Our target is prefoldin subunit 4 from Malassezia.

Target sequence: MRMLGEKENNDVEVTWEDQQNINKFSRLHATFTDIEEEIQVRRREREDLDDLSMELELMDEDATVMYQVGEAYVDMPQSDALVQLEKDTKRTNDELERLQTRMDECEKGMSELKVLLYARFGANINLER

Starting minibinder: GVKSAKKEGDKFKVVFEDGDINYVDVEEVLENNDPEDGIYFPYVTHKGMIEIFQWDAETDEVKPLLQ

A model of the two together, with the target as the first chain:
């Protein structure tokens, strides 16, 4: 089946099976892009936590810090904020690791489909950005 | 290559760099896609190149998937 308007090219035919492989590649590419964006968000959060860690190191242990917990800010001693900061840092690092694993899986899937689609269409398809 | 693409009623209008204009039926695109997964369709140019397009249902715009 061909997705052509009124023009026809006799040298290239896209079958239903080819369409499904193209769709799967396209979905993986979209997912990869979404994960890249999420990774950048998490990296910024990690940087903010590093900055806060440096600020807390300069404060007295009994100084009050307004720390964000979920959607709320909570006043707590500097010593309690350090404990919460360590928890938040670990959670953010774990999420970055999970996101990286998912991104690698998407890239592997796309690479496998590239092999299949290039074998099928040769120079008539370009799956590189 | 493709210069632009846009949904116009029941067809996608595809404008090429050389000035050619072609139309693709929206119904055919939807039959080959699951809307919950996004809408993608290949287009075979006059020179036999396959281009992949993505339809953004919120803006009714069609963009190449790849640059």
């Amino acid at each position: 089946m061909r997705m052509l308007g009124e023009k026809e090219n006799n040298d290239v035919e896209v079958t239903w099976e080819d369409q499904q492989n193209i769709n799967k590649f396209s979905r993986l590419h979209a997912t990869f892009t979404d994960i890249e964006e999420e990774i950048q968000v998490r990296r910024r959060e990690r940087e903010d936590l590093d900055d806060l860690s440096m600020e807390l190191e300069l404060m007295d242990e009994d100084a009050t810090v307004m720390y964000q917990v979920g959607e709320a800010y909570v006043d707590m001693p500097q010593s309690d904020a350090l404990v919460q900061l360590e928890k938040d840092t670990k959670r953010t690092n774990d999420e970055l690791e999970r996101l990286q694993t998912r991104m690698d899986e998407c890239e592997k899937g796309m690479s496998e489909l590239k092999v299949l689609l290039y074998a099928r269409f040769g120079a008539n398809i370009n799956l590189e950005r | 290559g493709v210069k632009s693409a846009k949904k116009e009623g029941d067809k996608f209008k595809v404008v090429f760099e050389d000035g050619d204009i072609n139309y693709v039926d929206v119904e055919e695109v939807l039959e080959n896609n699951d809307p919950e997964d996004g809408i993608y369709f290949p287009y075979v140019t006059h020179k036999g190149m396959i281009e992949i397009f993505q339809w953004d249902a919120e803006t009714d715009e069609v963009k190449p998937l790849l640059q």

Every structure and binding outcome here is a prediction from a modeled interface, not a measurement.

## Round 1: V44L and I50S

We begin with two swaps in the binder, V44L on strand 4 and I50S on strand 5, and predicted binding is reduced. Originally, V44 rests against the target's L4 and V12. The binder's I50 nestles among target residues V12, F121 and I125, and forms a backbone-to-backbone hydrogen bond with N124.

The variant cannot be placed reliably on the target. A small, polar serine probably suits that greasy patch poorly, but we cannot separate the two swaps. The starting design remains the current lead.

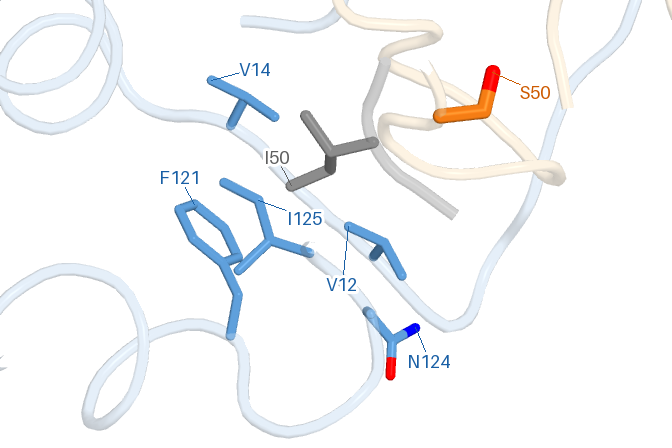
I50S laid onto the earlier pose, with the old side chain in gray, the new one in orange, and target residues V12, V14, F121, N124 and I125 in blue. These views use one predicted model apiece and draw its polar contacts as dashes; the text follows the consensus of the predictions, so the two can differ.

## Round 2: I50M

Now take I50M alone. Predicted binding is essentially unchanged. Methionine keeps the contacts with the target's F121, I125 and N124, trades V12 for M3, and adds a backbone hydrogen bond to N126. Elsewhere contacts come and go, with the binder's G48 losing its bond to target N124. Another sizable hydrophobic residue seems acceptable here, but isoleucine stays.

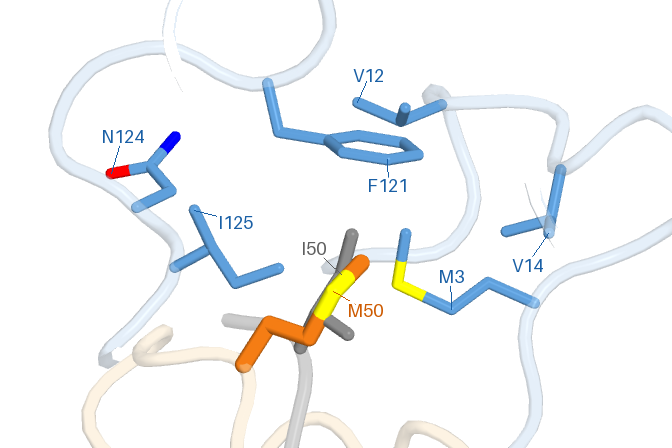
I50M among target residues M3, V12, F121, N124 and I125.

## Round 3: Y40L and Y43M

Replacing two binder tyrosines, through Y40L and Y43M, makes computed binding go down. In the current lead, loop residue Y40 lies against the target's S26 and R27, while Y43 on strand 4 meets the target's L4. The variant has no dependable placement, so we cannot tell which ring is missed. Neither swap is kept.

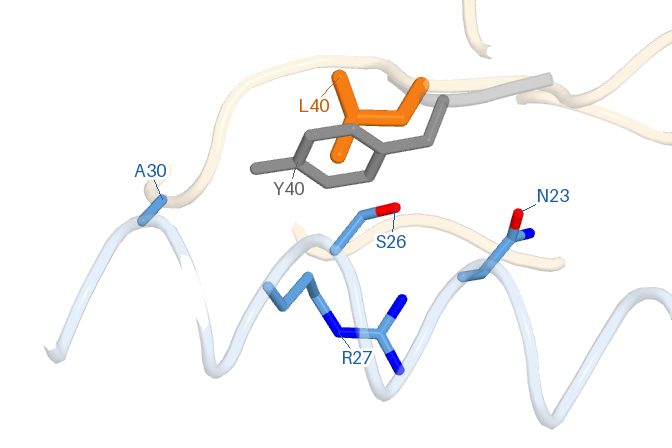
Y40L beside target residues N23, S26, R27 and A30.

## Round 4: Y43E

With Y43E, the design is expected to be a stronger binder. The tyrosine's contact with target L4 disappears, and glutamate finds no consistent partner, so the contacts do not explain the gain. Evidently a residue can touch the target without being the best choice for its position. This variant becomes the current lead.

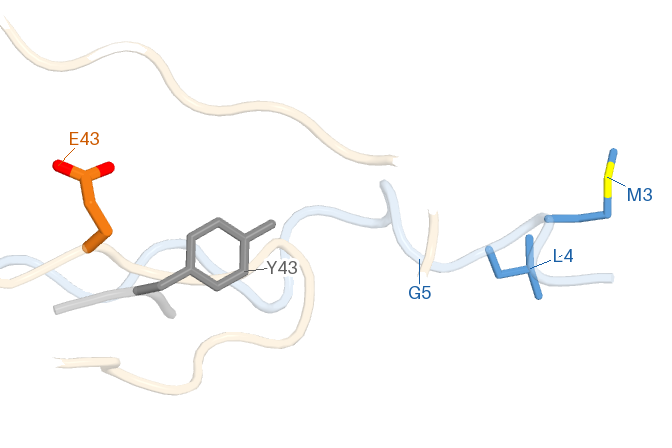
Y43E near target residues M3, L4 and G5.

## Round 5: D37E and F41Y

Next come two conservative loop swaps, D37E and F41Y, and the predicted effect is negative. The binder's D37 already touches target R27, and the longer glutamate adds a salt bridge to it. At binder position 41, phenylalanine grazes target N23, whereas tyrosine makes no lasting contact.

The binder also shifts, and its I50 loses the contact with target V14 that it has in the current lead. That rearrangement may cost more than the salt bridge earns. We drop both swaps.

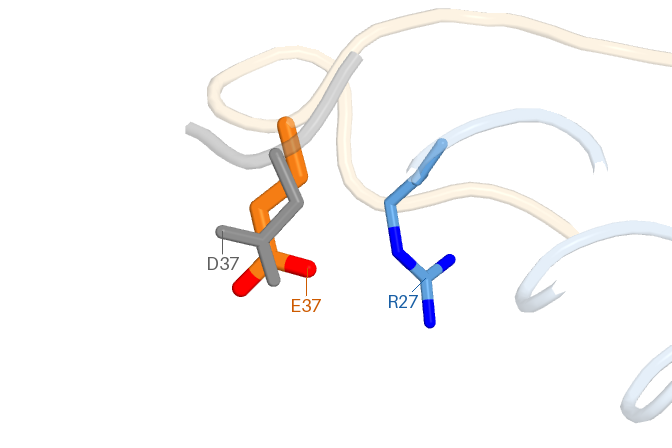
D37E with the target's R27.

## Round 6: G48S and I50S

When G48S is paired with I50S, predicted binding is far weaker. The binder's G48, in the loop before strand 5, hydrogen bonds through its backbone to target N124. Nearby, I50 bonds to that same residue and fills the target patch of V12, V14, F121 and I125.

With two serines, no credible bound arrangement emerges. Lost hydrophobic bulk, a disturbed loop or both could be responsible, and the current lead stands.

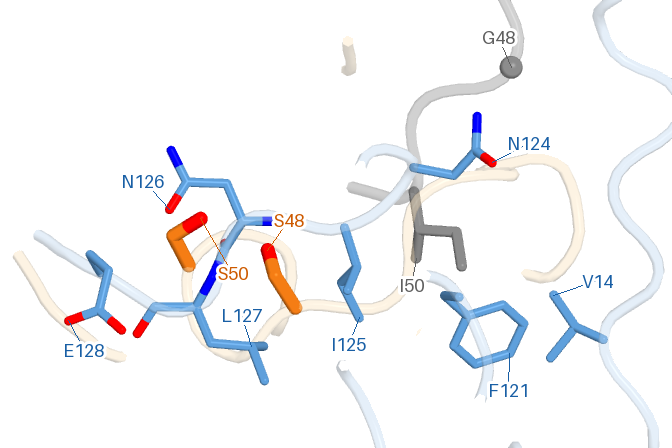
G48S and I50S laid onto the earlier pose, with target residues including V14, F121, N124 and I125.

## Round 7: G48Y and I50V

The same positions now receive G48Y and I50V, and computed binding goes down sharply. Again the model cannot settle on a complex. Valine preserves much of isoleucine's character, so suspicion falls on the bulky tyrosine replacing glycine beside target N124, although this pair cannot prove it. Both are discarded.

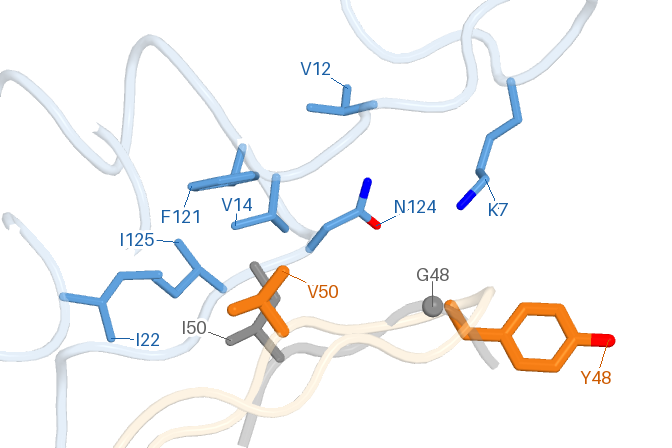
G48Y and I50V with target residues including V12, V14, F121, N124 and I125.

## Round 8: N32D and E58K

Here N32D in helix 1 comes with E58K in a loop, and the result is expected to be a weaker binder. Aspartate keeps the backbone hydrogen bond to target N23 and adds contact with Q19. Binder position 58 has no regular partner with either charge.

As the binder repositions, its P42 gains a backbone hydrogen bond to target R2, but its M49 loses target I125. That hydrophobic loss may matter, as may the altered charges. We keep neither swap.

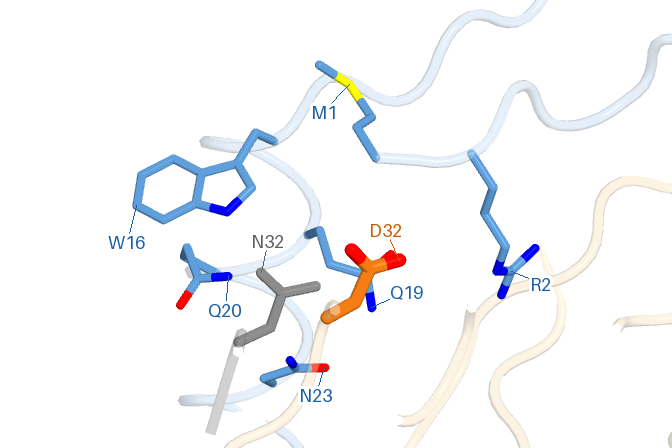
N32D near target residues including R2, W16, Q19, Q20 and N23.

## Round 9: I52W

What about I52W, on strand 5? The predicted effect is strongly negative. Isoleucine touches the target's I22, and tryptophan keeps that partner while also reaching I125 and L127. Yet the binder moves, which suggests that the large ring fits only by disturbing the wider interface. More contacts need not mean a better fit, and isoleucine stays.

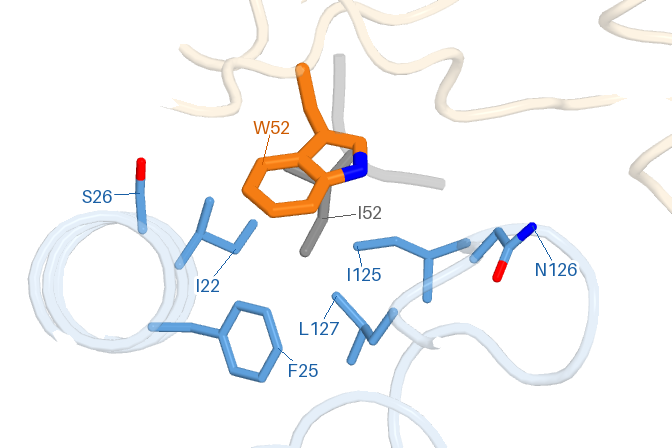
I52W among target residues including I22, F25, I125 and L127.

## Round 10: F41I

The loop swap F41I leaves predicted binding about where it was. Phenylalanine only brushes target N23, and isoleucine has no persistent contact. Next door, the binder's Y40 picks up target N23 and a backbone hydrogen bond to Q19, with no net benefit. The ring at 41 seems dispensable in this design, but the swap is not carried forward.

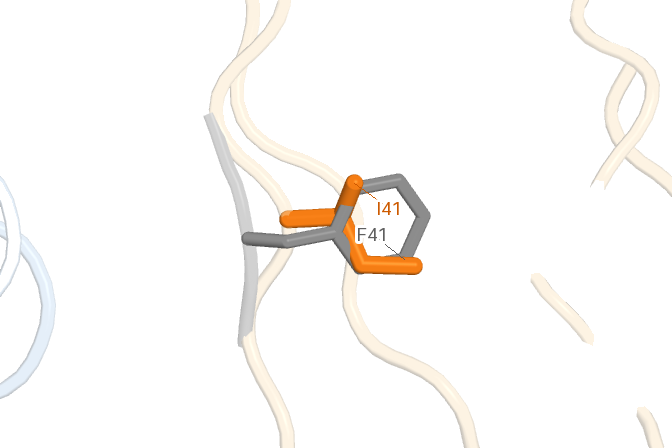
F41I, with no target residue close enough to be drawn.

## Round 11: I50M

We return to I50M, now with Y43E in place, and predicted binding is effectively unchanged. Methionine holds on to the target's F121, I125 and N124, but exchanges V12 and V14 for I22.

In the shifted complex, the binder's E43 gains a salt bridge to target R2 and a hydrogen bond to Q19, while binder M49 reaches target N126. Gains and losses appear to balance, so the current lead remains.

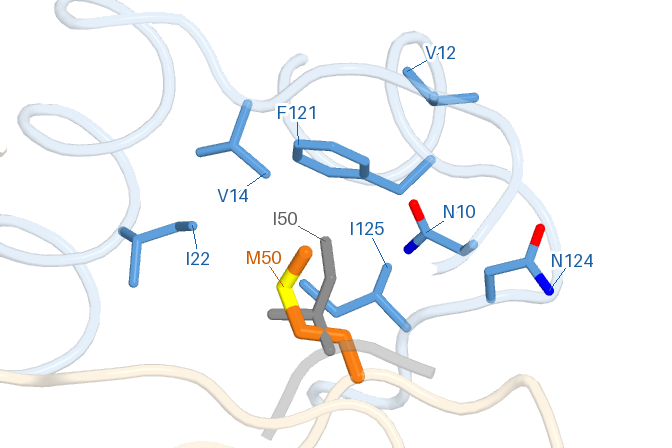
I50M with target residues including V12, V14, I22, F121 and I125.

## Round 12: Y40N and T45H

Combining Y40N in the loop with T45H on strand 4 reduces predicted binding. Asparagine gives up the tyrosine's contacts with the target's S26 and R27. Threonine only skims target N10, whereas histidine leans on D11 and hydrogen bonds to the backbone of V12.

The binder shifts, and its I39 and F41 gain backbone hydrogen bonds to target R27 and Q19, respectively. Losing the tyrosine may outweigh all this, which would fit round 3, though neither round isolates it. We leave both behind.

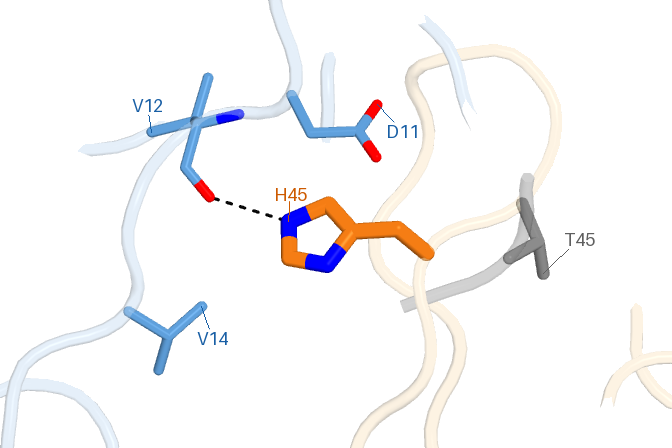
T45H beside target residues D11, V12 and V14.

## Round 13: Q54N

Q54N shortens a strand 5 side chain by one carbon, and predicted binding is much weaker. Glutamine makes only glancing contact with target A30, and asparagine has no stable partner. The binder moves, and its I50 loses target V14, as in round 5. That hints at the value of this hydrophobic contact, but the local change hardly explains so large a drop. Glutamine is retained.

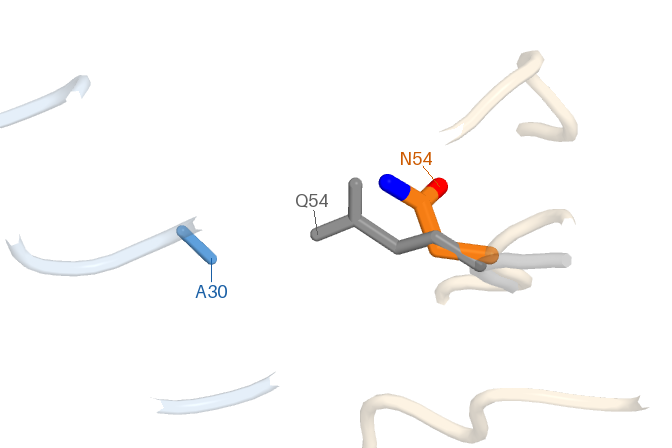
Q54N near the target's A30.

## Round 14: G48N

With G48N alone, computed binding goes down steeply. The variant has no trustworthy position on the target, and this time a single swap is responsible. Glycine can adopt backbone shapes that other residues find difficult, and it takes up very little room. Either property could help this loop meet target N124, consistent with the serine and tyrosine variants. We keep glycine.

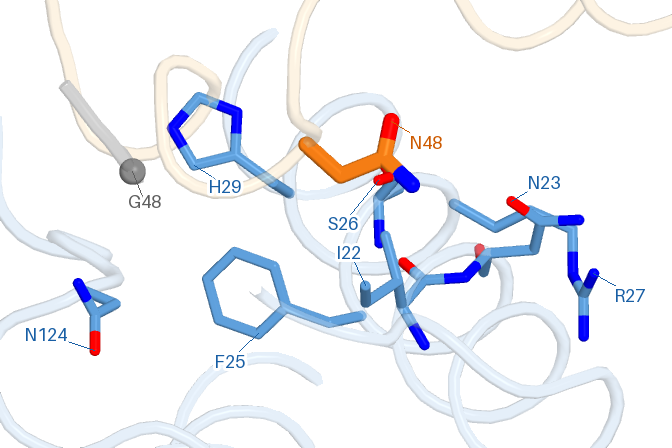
G48N laid onto the earlier pose, with target residues including I22, F25, S26 and N124.

## Round 15: T45V

Back on strand 4 we have T45V, and predicted binding is improved. Valine has nearly threonine's shape, with a methyl in place of the hydroxyl. A marginal contact with target N10 gives way to packing against V12, plausibly a better match for a nonpolar side chain.

The binder also resettles. Its D37 forms a salt bridge with target R27, its I39 backbone bonds to that same arginine, and its E43 hydrogen bonds to target Q19. T45V joins Y43E in the current lead.

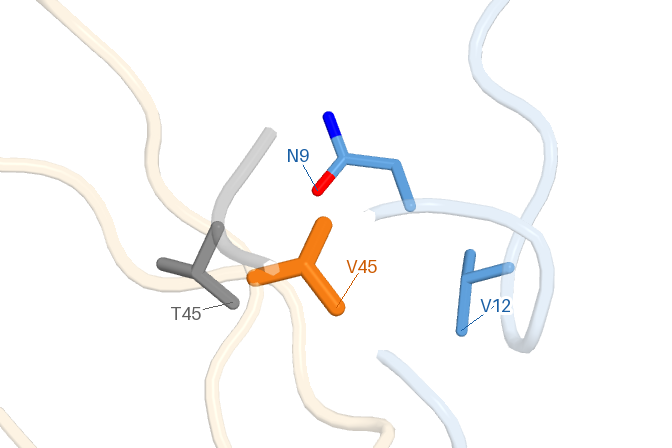
T45V with target residues N9 and V12.

## Round 16: M49Y

For M49Y on strand 5, the predicted effect is negative. Methionine lies against both N124 and I125 of the target, while tyrosine keeps only N124. A flexible chain may reach the hydrophobic I125 more easily than a rigid ring can. The same contact is lost in round 8. Methionine stays.

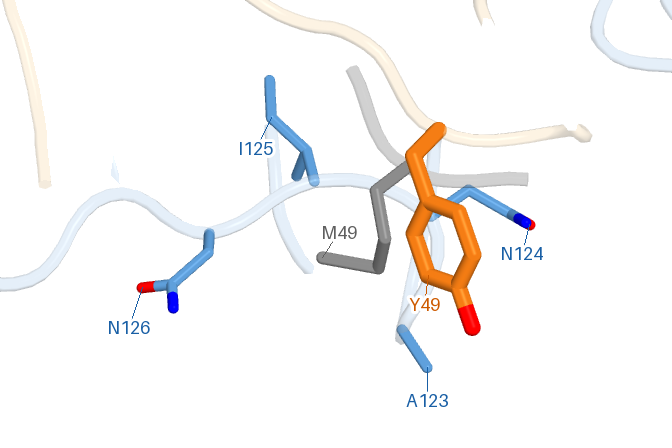
M49Y alongside target residues A123, N124, I125 and N126.

## Round 17: E43V and E51Y

Now E43V on strand 4 arrives with E51Y on strand 5, and computed binding goes up. Position 43 trades its hydrogen bond to target Q19 for hydrophobic contact with I22. Position 51 has no sustained target contact before or after. Elsewhere, binder N32 gains contact with target Q19, and binder L65 with target H29.

Valine offers the more direct explanation, but we cannot credit either swap alone. Both enter the current lead.

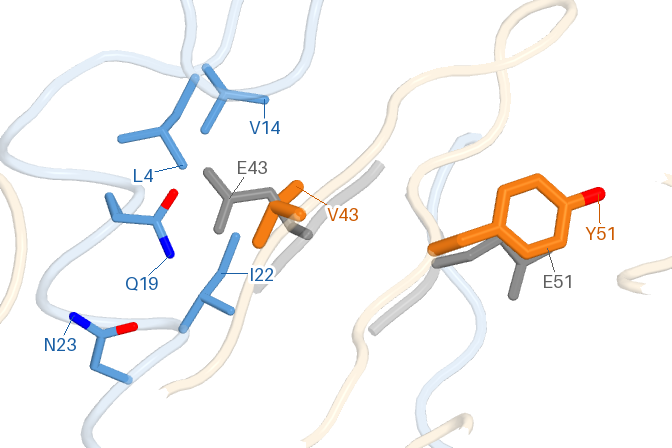
E43V and E51Y with target residues L4, V14, Q19, I22 and N23.

## Round 18: L65R

L65R changes a loop residue near the binder's C terminus, and predicted binding is weaker. Leucine sits against the target's F25, S26 and H29. Arginine instead hydrogen bonds to H29 and touches A30, leaving the binder's L66 to pick up target F25. This face of the target helix seems to prefer compact hydrophobic cover to a long, charged chain, so leucine is kept.

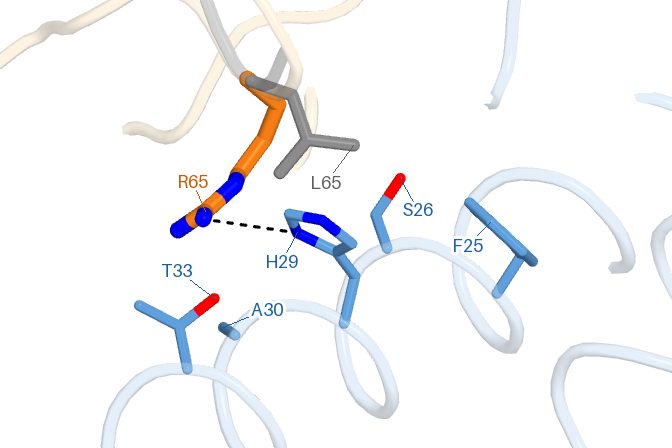
L65R beside target residues F25, S26, H29, A30 and T33.

## What this target wants

The best design is the one from round 17, which differs from the start by Y43V, T45V and E51Y. It is expected to be a far stronger binder than the starting design, and its interface is modeled with confidence.

Final sequence: GVKSAKKEGDKFKVVFEDGDINYVDVEEVLENNDPEDGIYFPVVVHKGMIYIFQWDAETDEVKPLLQ

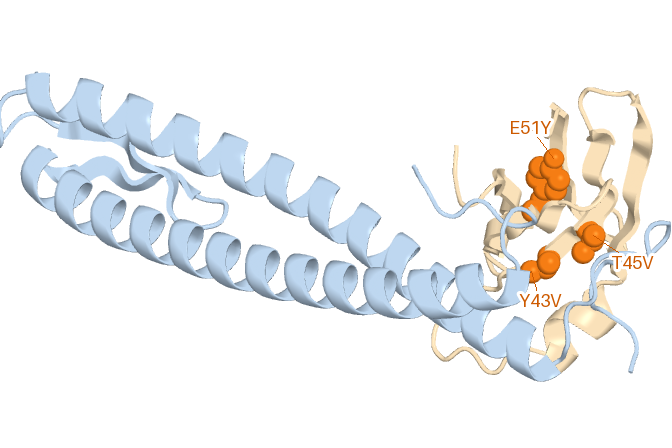
The whole final complex, with the target in pale blue, the binder in pale orange, and the side chains changed by Y43V, T45V and E51Y as orange spheres.

So what should we take away? The predictions favor a hydrophobic center built from moderately sized side chains. The binder's I50 covers target V12, V14, F121 and I125, with methionine an acceptable substitute. Binder V45 meets target V12, binder V43 and I52 meet target I22, and the flexible binder M49 reaches target I125. Backbone hydrogen bonds from binder positions 48 and 50 tie this region to target N124, and glycine is strongly preferred at 48.

Around that center, the favored design uses its N32, N33, D37 and the backbones of I39 and F41 for polar contacts with target Q19, Q20, N23 and R27. Its L65 and L66 cover target F25, S26, H29 and L127.

In the binder, the predictions argue against tryptophan at 52, tyrosine at 49, arginine at 65 and shortening Q54. Serine at 50 and replacing Y40 also look unfavorable, though that evidence comes only from paired swaps. Above all, they favor preserving the fit of the hydrophobic center, since an extra salt bridge or hydrogen bond does not reliably make up for packing lost elsewhere.